# Nanobody mutations at the interface with a DUF222 protein

The target is a DUF222 domain-containing protein from Curtobacterium.

Target sequence: MTEEHAHHRPEDDAARLGLVVVGEAAALHSGDDASLDASEQNIRETVDDLVDEPLTDRQEEVVERLAAAGGTLTAGLSGALAATTDRSVDDVLGGAARSVVWQQRLSQEREDAGRQQPEHQDDDGRGEG

Starting nanobody, numbered sequentially along the chain: QVQLQESGGGLVQPGGSLRLSCAASGSSISRYFMGWYRQPPGKQREWVATIFGNGVPLYADSVKGRFAISRDNAKNTVYLQMNDLKPEDTAVYYCNAEDGSDYSWGQGTQVTVSS

Modelled complex:
């Protein structure tokens, strides 16, 4: 049966990639080389799982650099936020990870609502977010 | 779909220790963002600890230094070692798994810290 047909929705991919980036930031804050190596493997495995066709060596390098840049930026901002708000880095990063999951759930709820009640709702106005 | 089953809860005196287990089935946990949450009596569920796919843990401030989250991918299981337990740690503890497209909660295990 067709059990794998719906696993590549863009918002699901974005959530997986967001969690990978937050995980990279957590590894950077740990300062542990083993954690950084594990994070690089996790990036590669996630990208390989999401693409349908093998990337060229150059394309893989670009994607991995982007994920690492996102992780570095997230680590810097989370450290600054923790320091200025007197919160632990763990608390800040945990919130970031949950925020990524929350954004995916909002997209799913909008999609489900559009499928369940096809009444002639007046949608000529604007969508309230 | 990943399914989760918690175990290891019980009654313990203040200062004691417990180790919770979260056994997963239906899918490998190796790529999942795994976590523990708890719901104290009469309160909302609150975050306790998280372990990313890369093995890095995060902890809520109230448990940092006392609790340790770990994963054993070969056993498809996540653990929460809880030390120096306090009455305010009394709650139902839930395991959670997330991978961006799929998520699951266990049914919970009761931890009671009382003399």
């Amino acid at each position: 049966m067709t059990e794998e047909h719906a696993h590549h929705r863009p918002e699901d991919d974005a959530a997986r990639l967001g969690l990978v980036v937050v995980g990279e930031a957590a590894a950077l804050h740990s300062g542990d080389d083993a954690s950084l190596d594990a994070s690089e493997q996790n990036i590669r495995e996630t990208v390989d799982d999401l693409v349908d066709e093998p990337l060229t060596d150059r394309q893989e390098e670009v994607v991995e650099r982007l994920a690492a840049a996102g992780g570095t930026l997230t680590a810097g901002l989370s450290g600054a936020l923790a320091a200025t708000t007197d919160r632990s880095v763990d608390d800040v990063l945990g919130g970031a990870a949950r925020s990524v999951v929350w954004q995916q759930r909002l997209s799913q709820e909008r999609e489900d609502a559009g499928r369940q009640q096809p009444e002639h709702q007046d949608d000529d106005g604007r969508g309230e977010g | 779909q990943v399914q989760l089953q918690e175990s290891g809860g019980g009654l313990v005196q203040p200062g004691g220790s417990l180790r919770l287990s979260c056994a997963a089935s239906g899918s490998s946990i190796s790529r999942y963002f795994m976590g523990w949450y708890r719901q104290p009596p009469g309160k909302q569920r609150e975050w306790v600890a998280t372990i990313f796919g890369n093995g890095v843990p995060l902890y809520a401030d109230s448990v940092k230094g006392r609790f340790a989250i770990s994963r054993d991918n070969a056993k498809n299981t996540v653990y929460l070692q809880m030390n120096d337990l306090k009455p305010e740690d009394t709650a139902v503890y839930y395991c959670n798994a997330e991978d961006g497209s799929d998520y699951s909660w266990g049914q919970g295990t009761q931890v009671t810290v009382s003399s």

All structures and binding effects here, however plausible, are computed rather than measured.

## CDR2 and the neighboring loops

The first design introduces G53->A and L58->Y into CDR2 of the starting nanobody, which serves as the reference until improved upon. G53 grazes target N42, and L58 rests against target D90 and L93. It seems that the pair, placed in the reference, is very unfavorable to predicted binding. No reliable pose emerges, possibly because tyrosine is too bulky for the leucine's site.

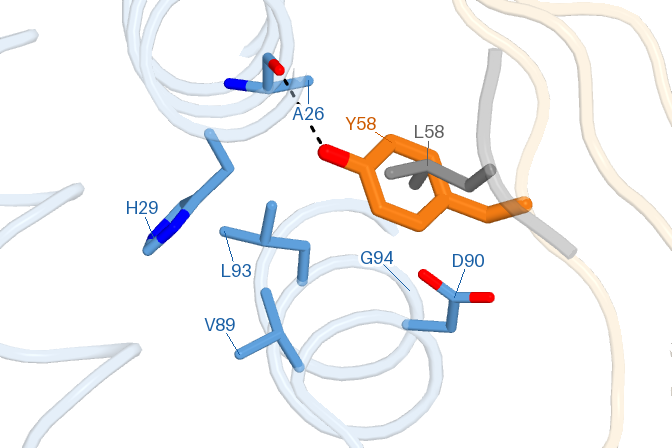
L58->Y near target D90, L93 and G94, with the old side chain gray, the new one orange and target residues blue. Only one of the repeated predictions is pictured each time, with dashes for its possible hydrogen bonds; the description keeps to bonds found in a majority of the models.

The next design combines R31->D in CDR1 with Y59->A in CDR2. R31 lies near the similarly charged target R16, and the backbone of Y59 hydrogen-bonds to target D90. What these mutations produce is essentially unaltered predicted binding. D31 appears to trade one repulsion for another, now with target D49, while A59 keeps the backbone bond, which needs no ring.

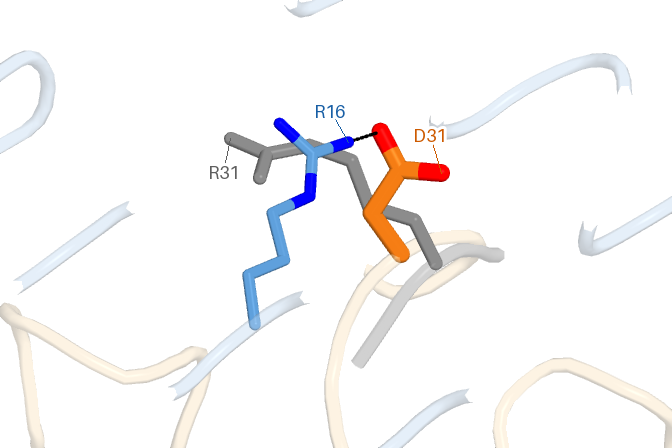
R31->D beside target R16.

In CDR3, E98->R, G100->S and Y103->L are applied together. E98 contacts target V101 and forms a salt bridge with target R105, which Y103 brushes, while G100 skims target D12, A15, R16, L19 and Q104. For this trio, the computed verdict is strongly unfavorable. The binder cannot be placed with confidence, plausibly because arginine turns the attraction to target R105 into repulsion.

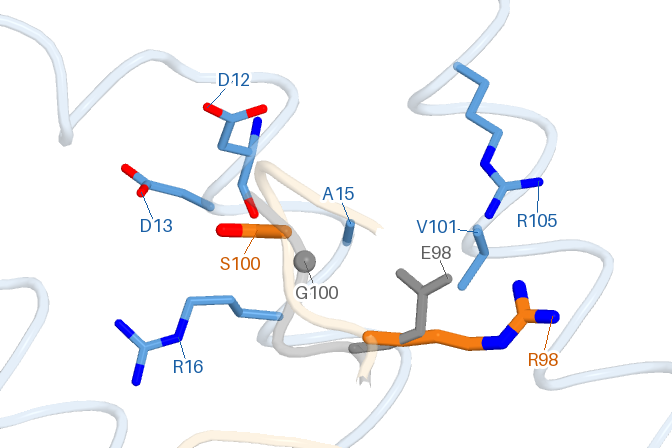
E98->R and G100->S overlaid on the reference pose, with target D12, R16, V101 and R105.

Another design pairs N54->Y with G100->T at the lightly engaged glycine. N54 sits against target A38 and S39, hydrogen-bonding to S39 and the target's G23 backbone. Our model suggests that the pair greatly hinders recognition of the target. With no dependable pose, lost hydrogen bonds and crowding are only possible explanations.

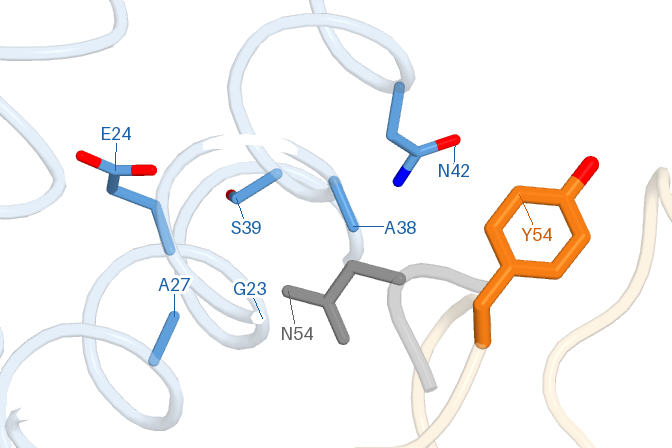
N54->Y overlaid on the reference pose, with target G23, A38 and S39.

The same positions receive N54->D and G100->S, together with F52->L, which removes a ring lying across target V22, G23, A26 and A97. Relative to the reference, these mutations make a poorer predicted binder. L52 retains only target V22, and D54 meets target G23, S39 and N42 without the former hydrogen bonds. S100 gains a hydrogen bond to target D12, while binder F33 loses target L19 and gains R98. The CDR2 losses probably outweigh the gains.

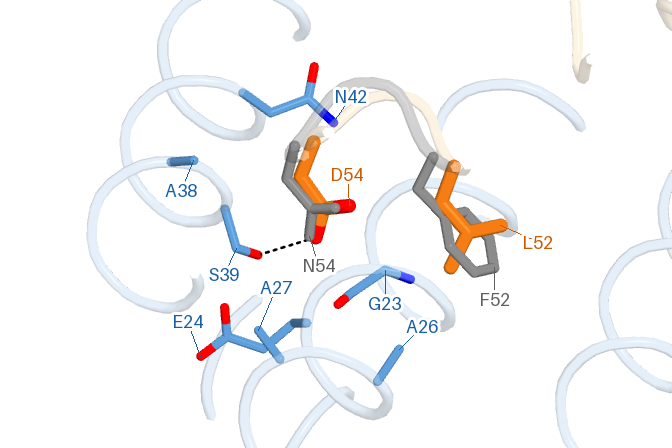
N54->D and F52->L among target G23, A26, S39 and N42.

R31->F and L58->F place rings at the positions facing target R16 and target D90 and L93, respectively. In short, much worse binding is expected. No credible complex results, and this second aromatic replacement of L58 again hints at limited room.

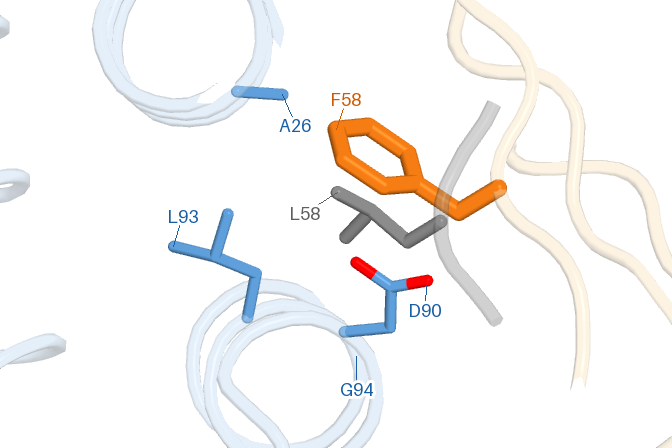
L58->F near target A26, D90 and L93.

## Contacts around target N42 and D12

G53->R, G100->V and S101->D replace both loosely contacting glycines and a serine that rests on target D12. The set appears unfavorable to modelled binding. Yet R53 forms a salt bridge with target E45, and V100 contacts target D12, A15 and R16 while its backbone bonds to target Q104. D101 only grazes target H7 and D12. Placing an acid near that aspartate may be costly, but the contacts do not clearly explain the decline.

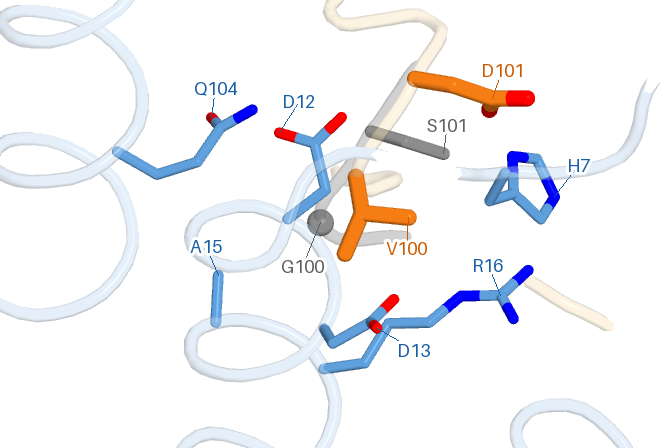
G100->V and S101->D with target D12, A15, R16 and Q104.

Within CDR2, N54->L, V56->P and Y59->F alter the hydrogen-bonding asparagine, a valine covering target A26 and A27, and the residue bonded to target D90. What they produce is far weaker predicted binding. The pose is unresolved. Leucine cannot make asparagine's side-chain hydrogen bonds, and proline may distort the loop.

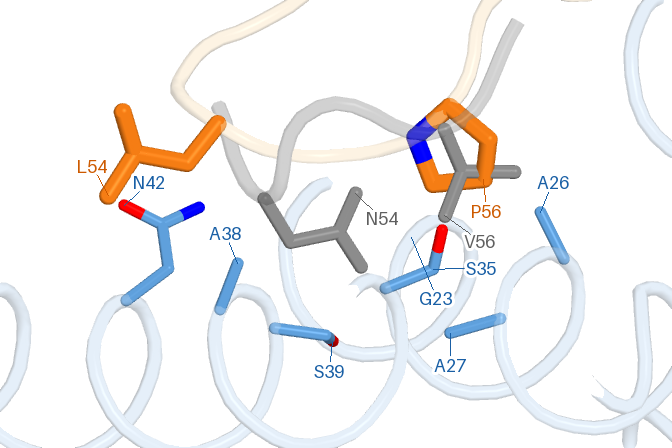
N54->L and V56->P near target G23, A26, A27 and S39.

G53->V and S101->Y enlarge the residues next to target N42 and D12, respectively. Here the computed verdict is favorable, and this design becomes the reference. V53 now sits firmly against target N42, while Y101 maintains contact with target D12. A compact branched side chain plausibly fills space that glycine leaves empty.

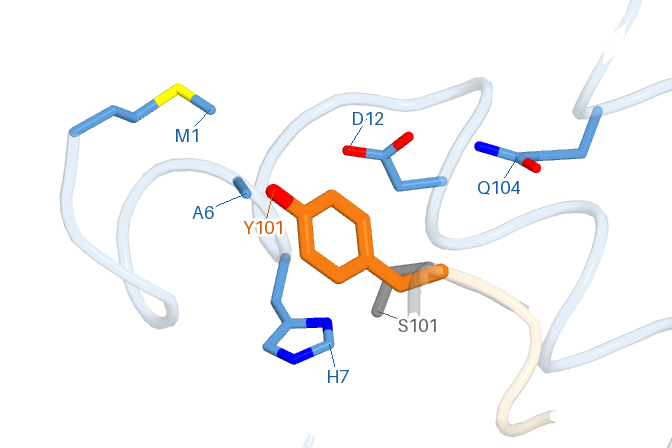
S101->Y with target H7, D12 and Q104.

On this background, Y101->S restores the serine at target D12, and F33->Y adds a hydroxyl to a CDR1 ring touching target L19 and A97. Our model suggests that the pair hardly affects recognition, and the reference stands. Both positions keep their partners. This hints that V53 matters more than Y101 in the preceding gain, although neither is tested alone.

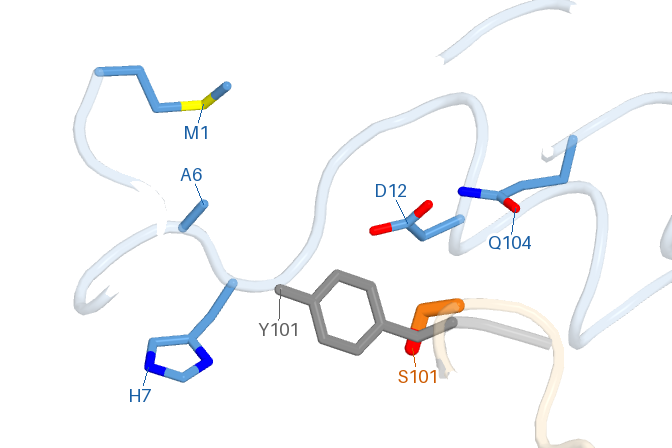
Y101->S with target H7, D12 and Q104.

## Along the target helix from D90 to R105

L58->H and E98->Q change the leucine at target D90 and L93 and the glutamate paired with target R105. Relative to the reference, they make a much poorer predicted binder. No trustworthy pose is found. Glutamine lacks the charge for a salt bridge, and histidine is a polar substitute for leucine, so either could be responsible.

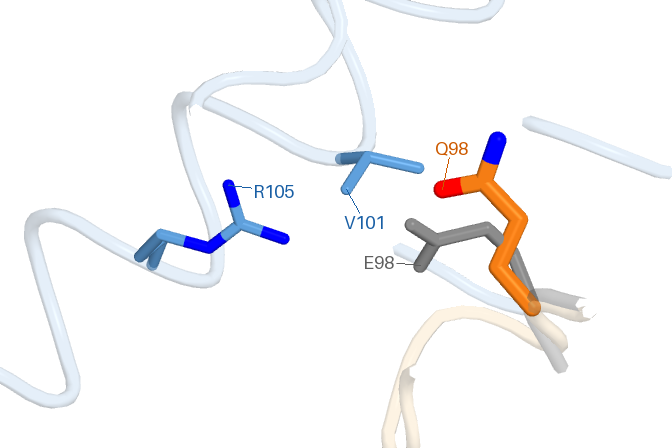
E98->Q overlaid on the reference pose, with target V101 and R105.

At the same two contacts, L58->H is next combined with E98->Y. The short version is that far worse binding is expected. Placement is again uncertain, suggesting that a ring at position 98 cannot make up for what the two original residues supply.

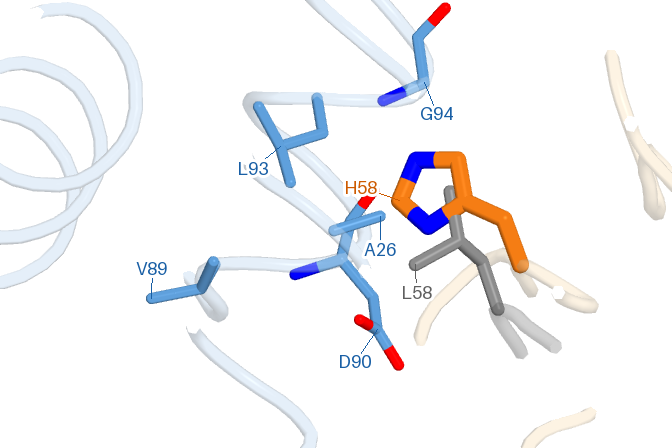
L58->H near target D90, L93 and G94.

F33->Y, facing target L19 and A97, returns with L58->V, which shortens the side chain at target D90 and L93. The pair seems inconsequential for predicted binding and is not retained. Y33 preserves both contacts, while V58 keeps target D90 but loses L93. A smaller aliphatic residue is apparently tolerated here.

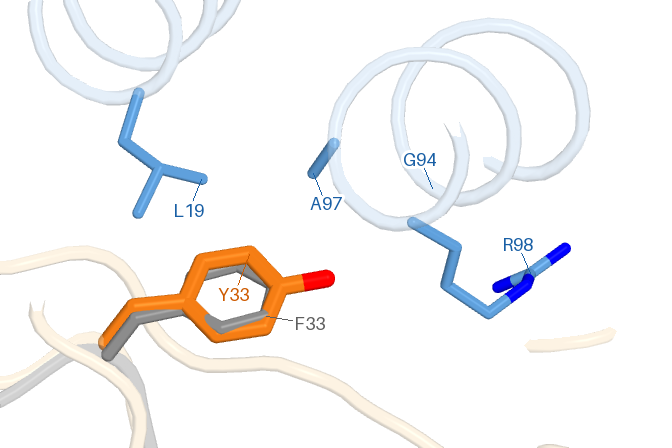
F33->Y among target L19, A97 and R98.

Y59->E, Y101->T and Y103->F replace tyrosines that engage target D90, D12 and R105, respectively. What they produce is much weaker computed binding. The pose shifts, bringing framework residues W47 and D61 against target D91. E59 keeps its backbone bond but puts negative charge near target D90, T101 only skims target D12 and R16, and F103 stays on target R105. Repulsion and looser CDR3 contact may both contribute.

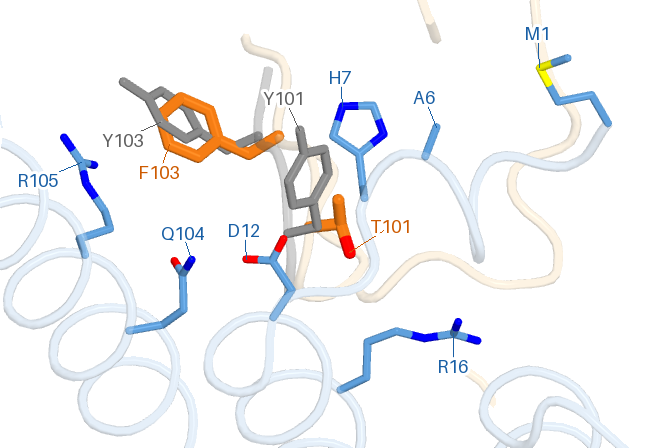
Y101->T and Y103->F with target D12, R16 and R105.

## Charged target surfaces facing the loops

R31->W, F33->Y and Y59->D come next. In the reference, R31 forms a salt bridge with target D49 but lies near target R16. F33 touches target L19 and A97, and Y59 bonds to target D90. For this set the predicted verdict is favorable, and all three mutations enter the reference. W31 lies against target E45, Y33 keeps only target L19, and binder D61 gains a hydrogen bond to the target's S88 backbone. D59 retains its backbone bond despite the like charge, so an acid here is not prohibitive. Exchanging repulsion at position 31 for a broad ring contact may help, but that effect is not isolated.

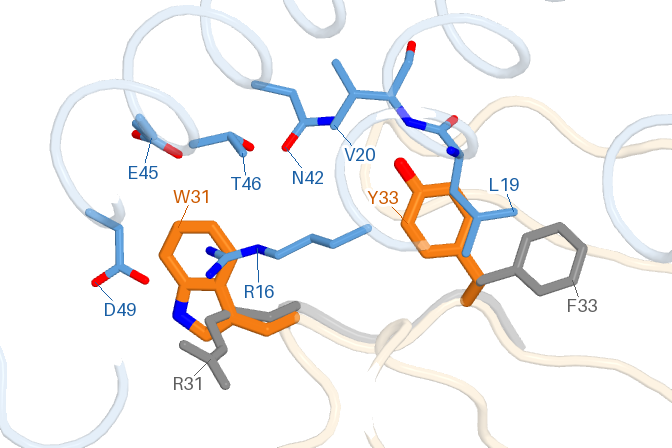
R31->W and F33->Y with target R16, L19, E45 and D49.

L58->K, E98->K and Y101->K introduce positive charges. L58 contacts target D90 and L93, and E98 pairs with target R105. Y101 now lies against target H8, D12, D13 and R16, with a hydrogen bond to D13. In brief, much worse binding is predicted, and the reference is kept. No convincing pose remains, perhaps because K98 repels target R105 while the other lysines sacrifice packing.

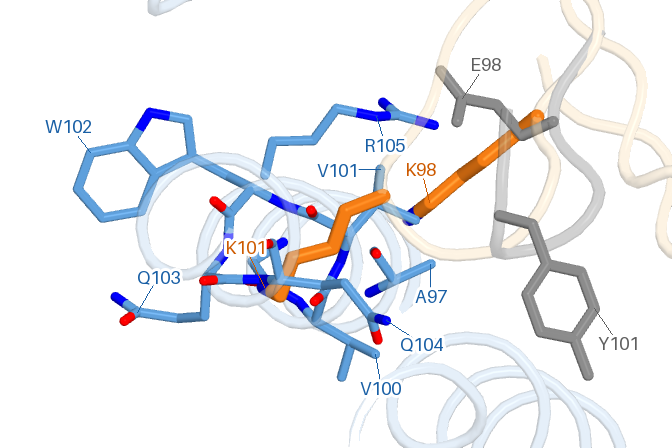
Y101->K and E98->K overlaid on the reference pose, with target V101, Q104 and R105.

## The whole interface

The best design carries R31->W, F33->Y, G53->V, Y59->D and S101->Y. It has a confidently modelled interface and is predicted to bind far better than the starting nanobody.

Its sequence: QVQLQESGGGLVQPGGSLRLSCAASGSSISWYYMGWYRQPPGKQREWVATIFVNGVPLDADSVKGRFAISRDNAKNTVYLQMNDLKPEDTAVYYCNAEDGYDYSWGQGTQVTVSS

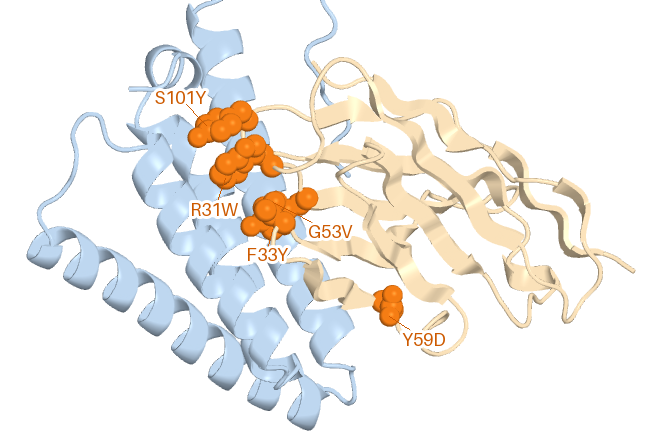
The final complex, with the target pale blue, the binder pale orange and side chains that differ from the start as orange spheres.

Because every design changes several residues, positional preferences are inferences. The predictions favor a CDR2 with aromatic F52 and aliphatic V56 on the target helix spanning V22 to A27, compact V53 at target N42, and the N54 amide bonded to target G23 and S39. Position 58 suits leucine or valine. Salt bridges join binder E98 to target R105 and framework K64 to target D90, while framework W47 covers target G94 and R98, although these framework residues are never varied.

Elsewhere, the predictions favor the combination containing W31 and Y101, accept phenylalanine or tyrosine at position 33, and allow some variety at position 59, which binds through its backbone. They disfavor designs that replace N54 or E98, enlarge G100, or put a ring or lysine at position 58.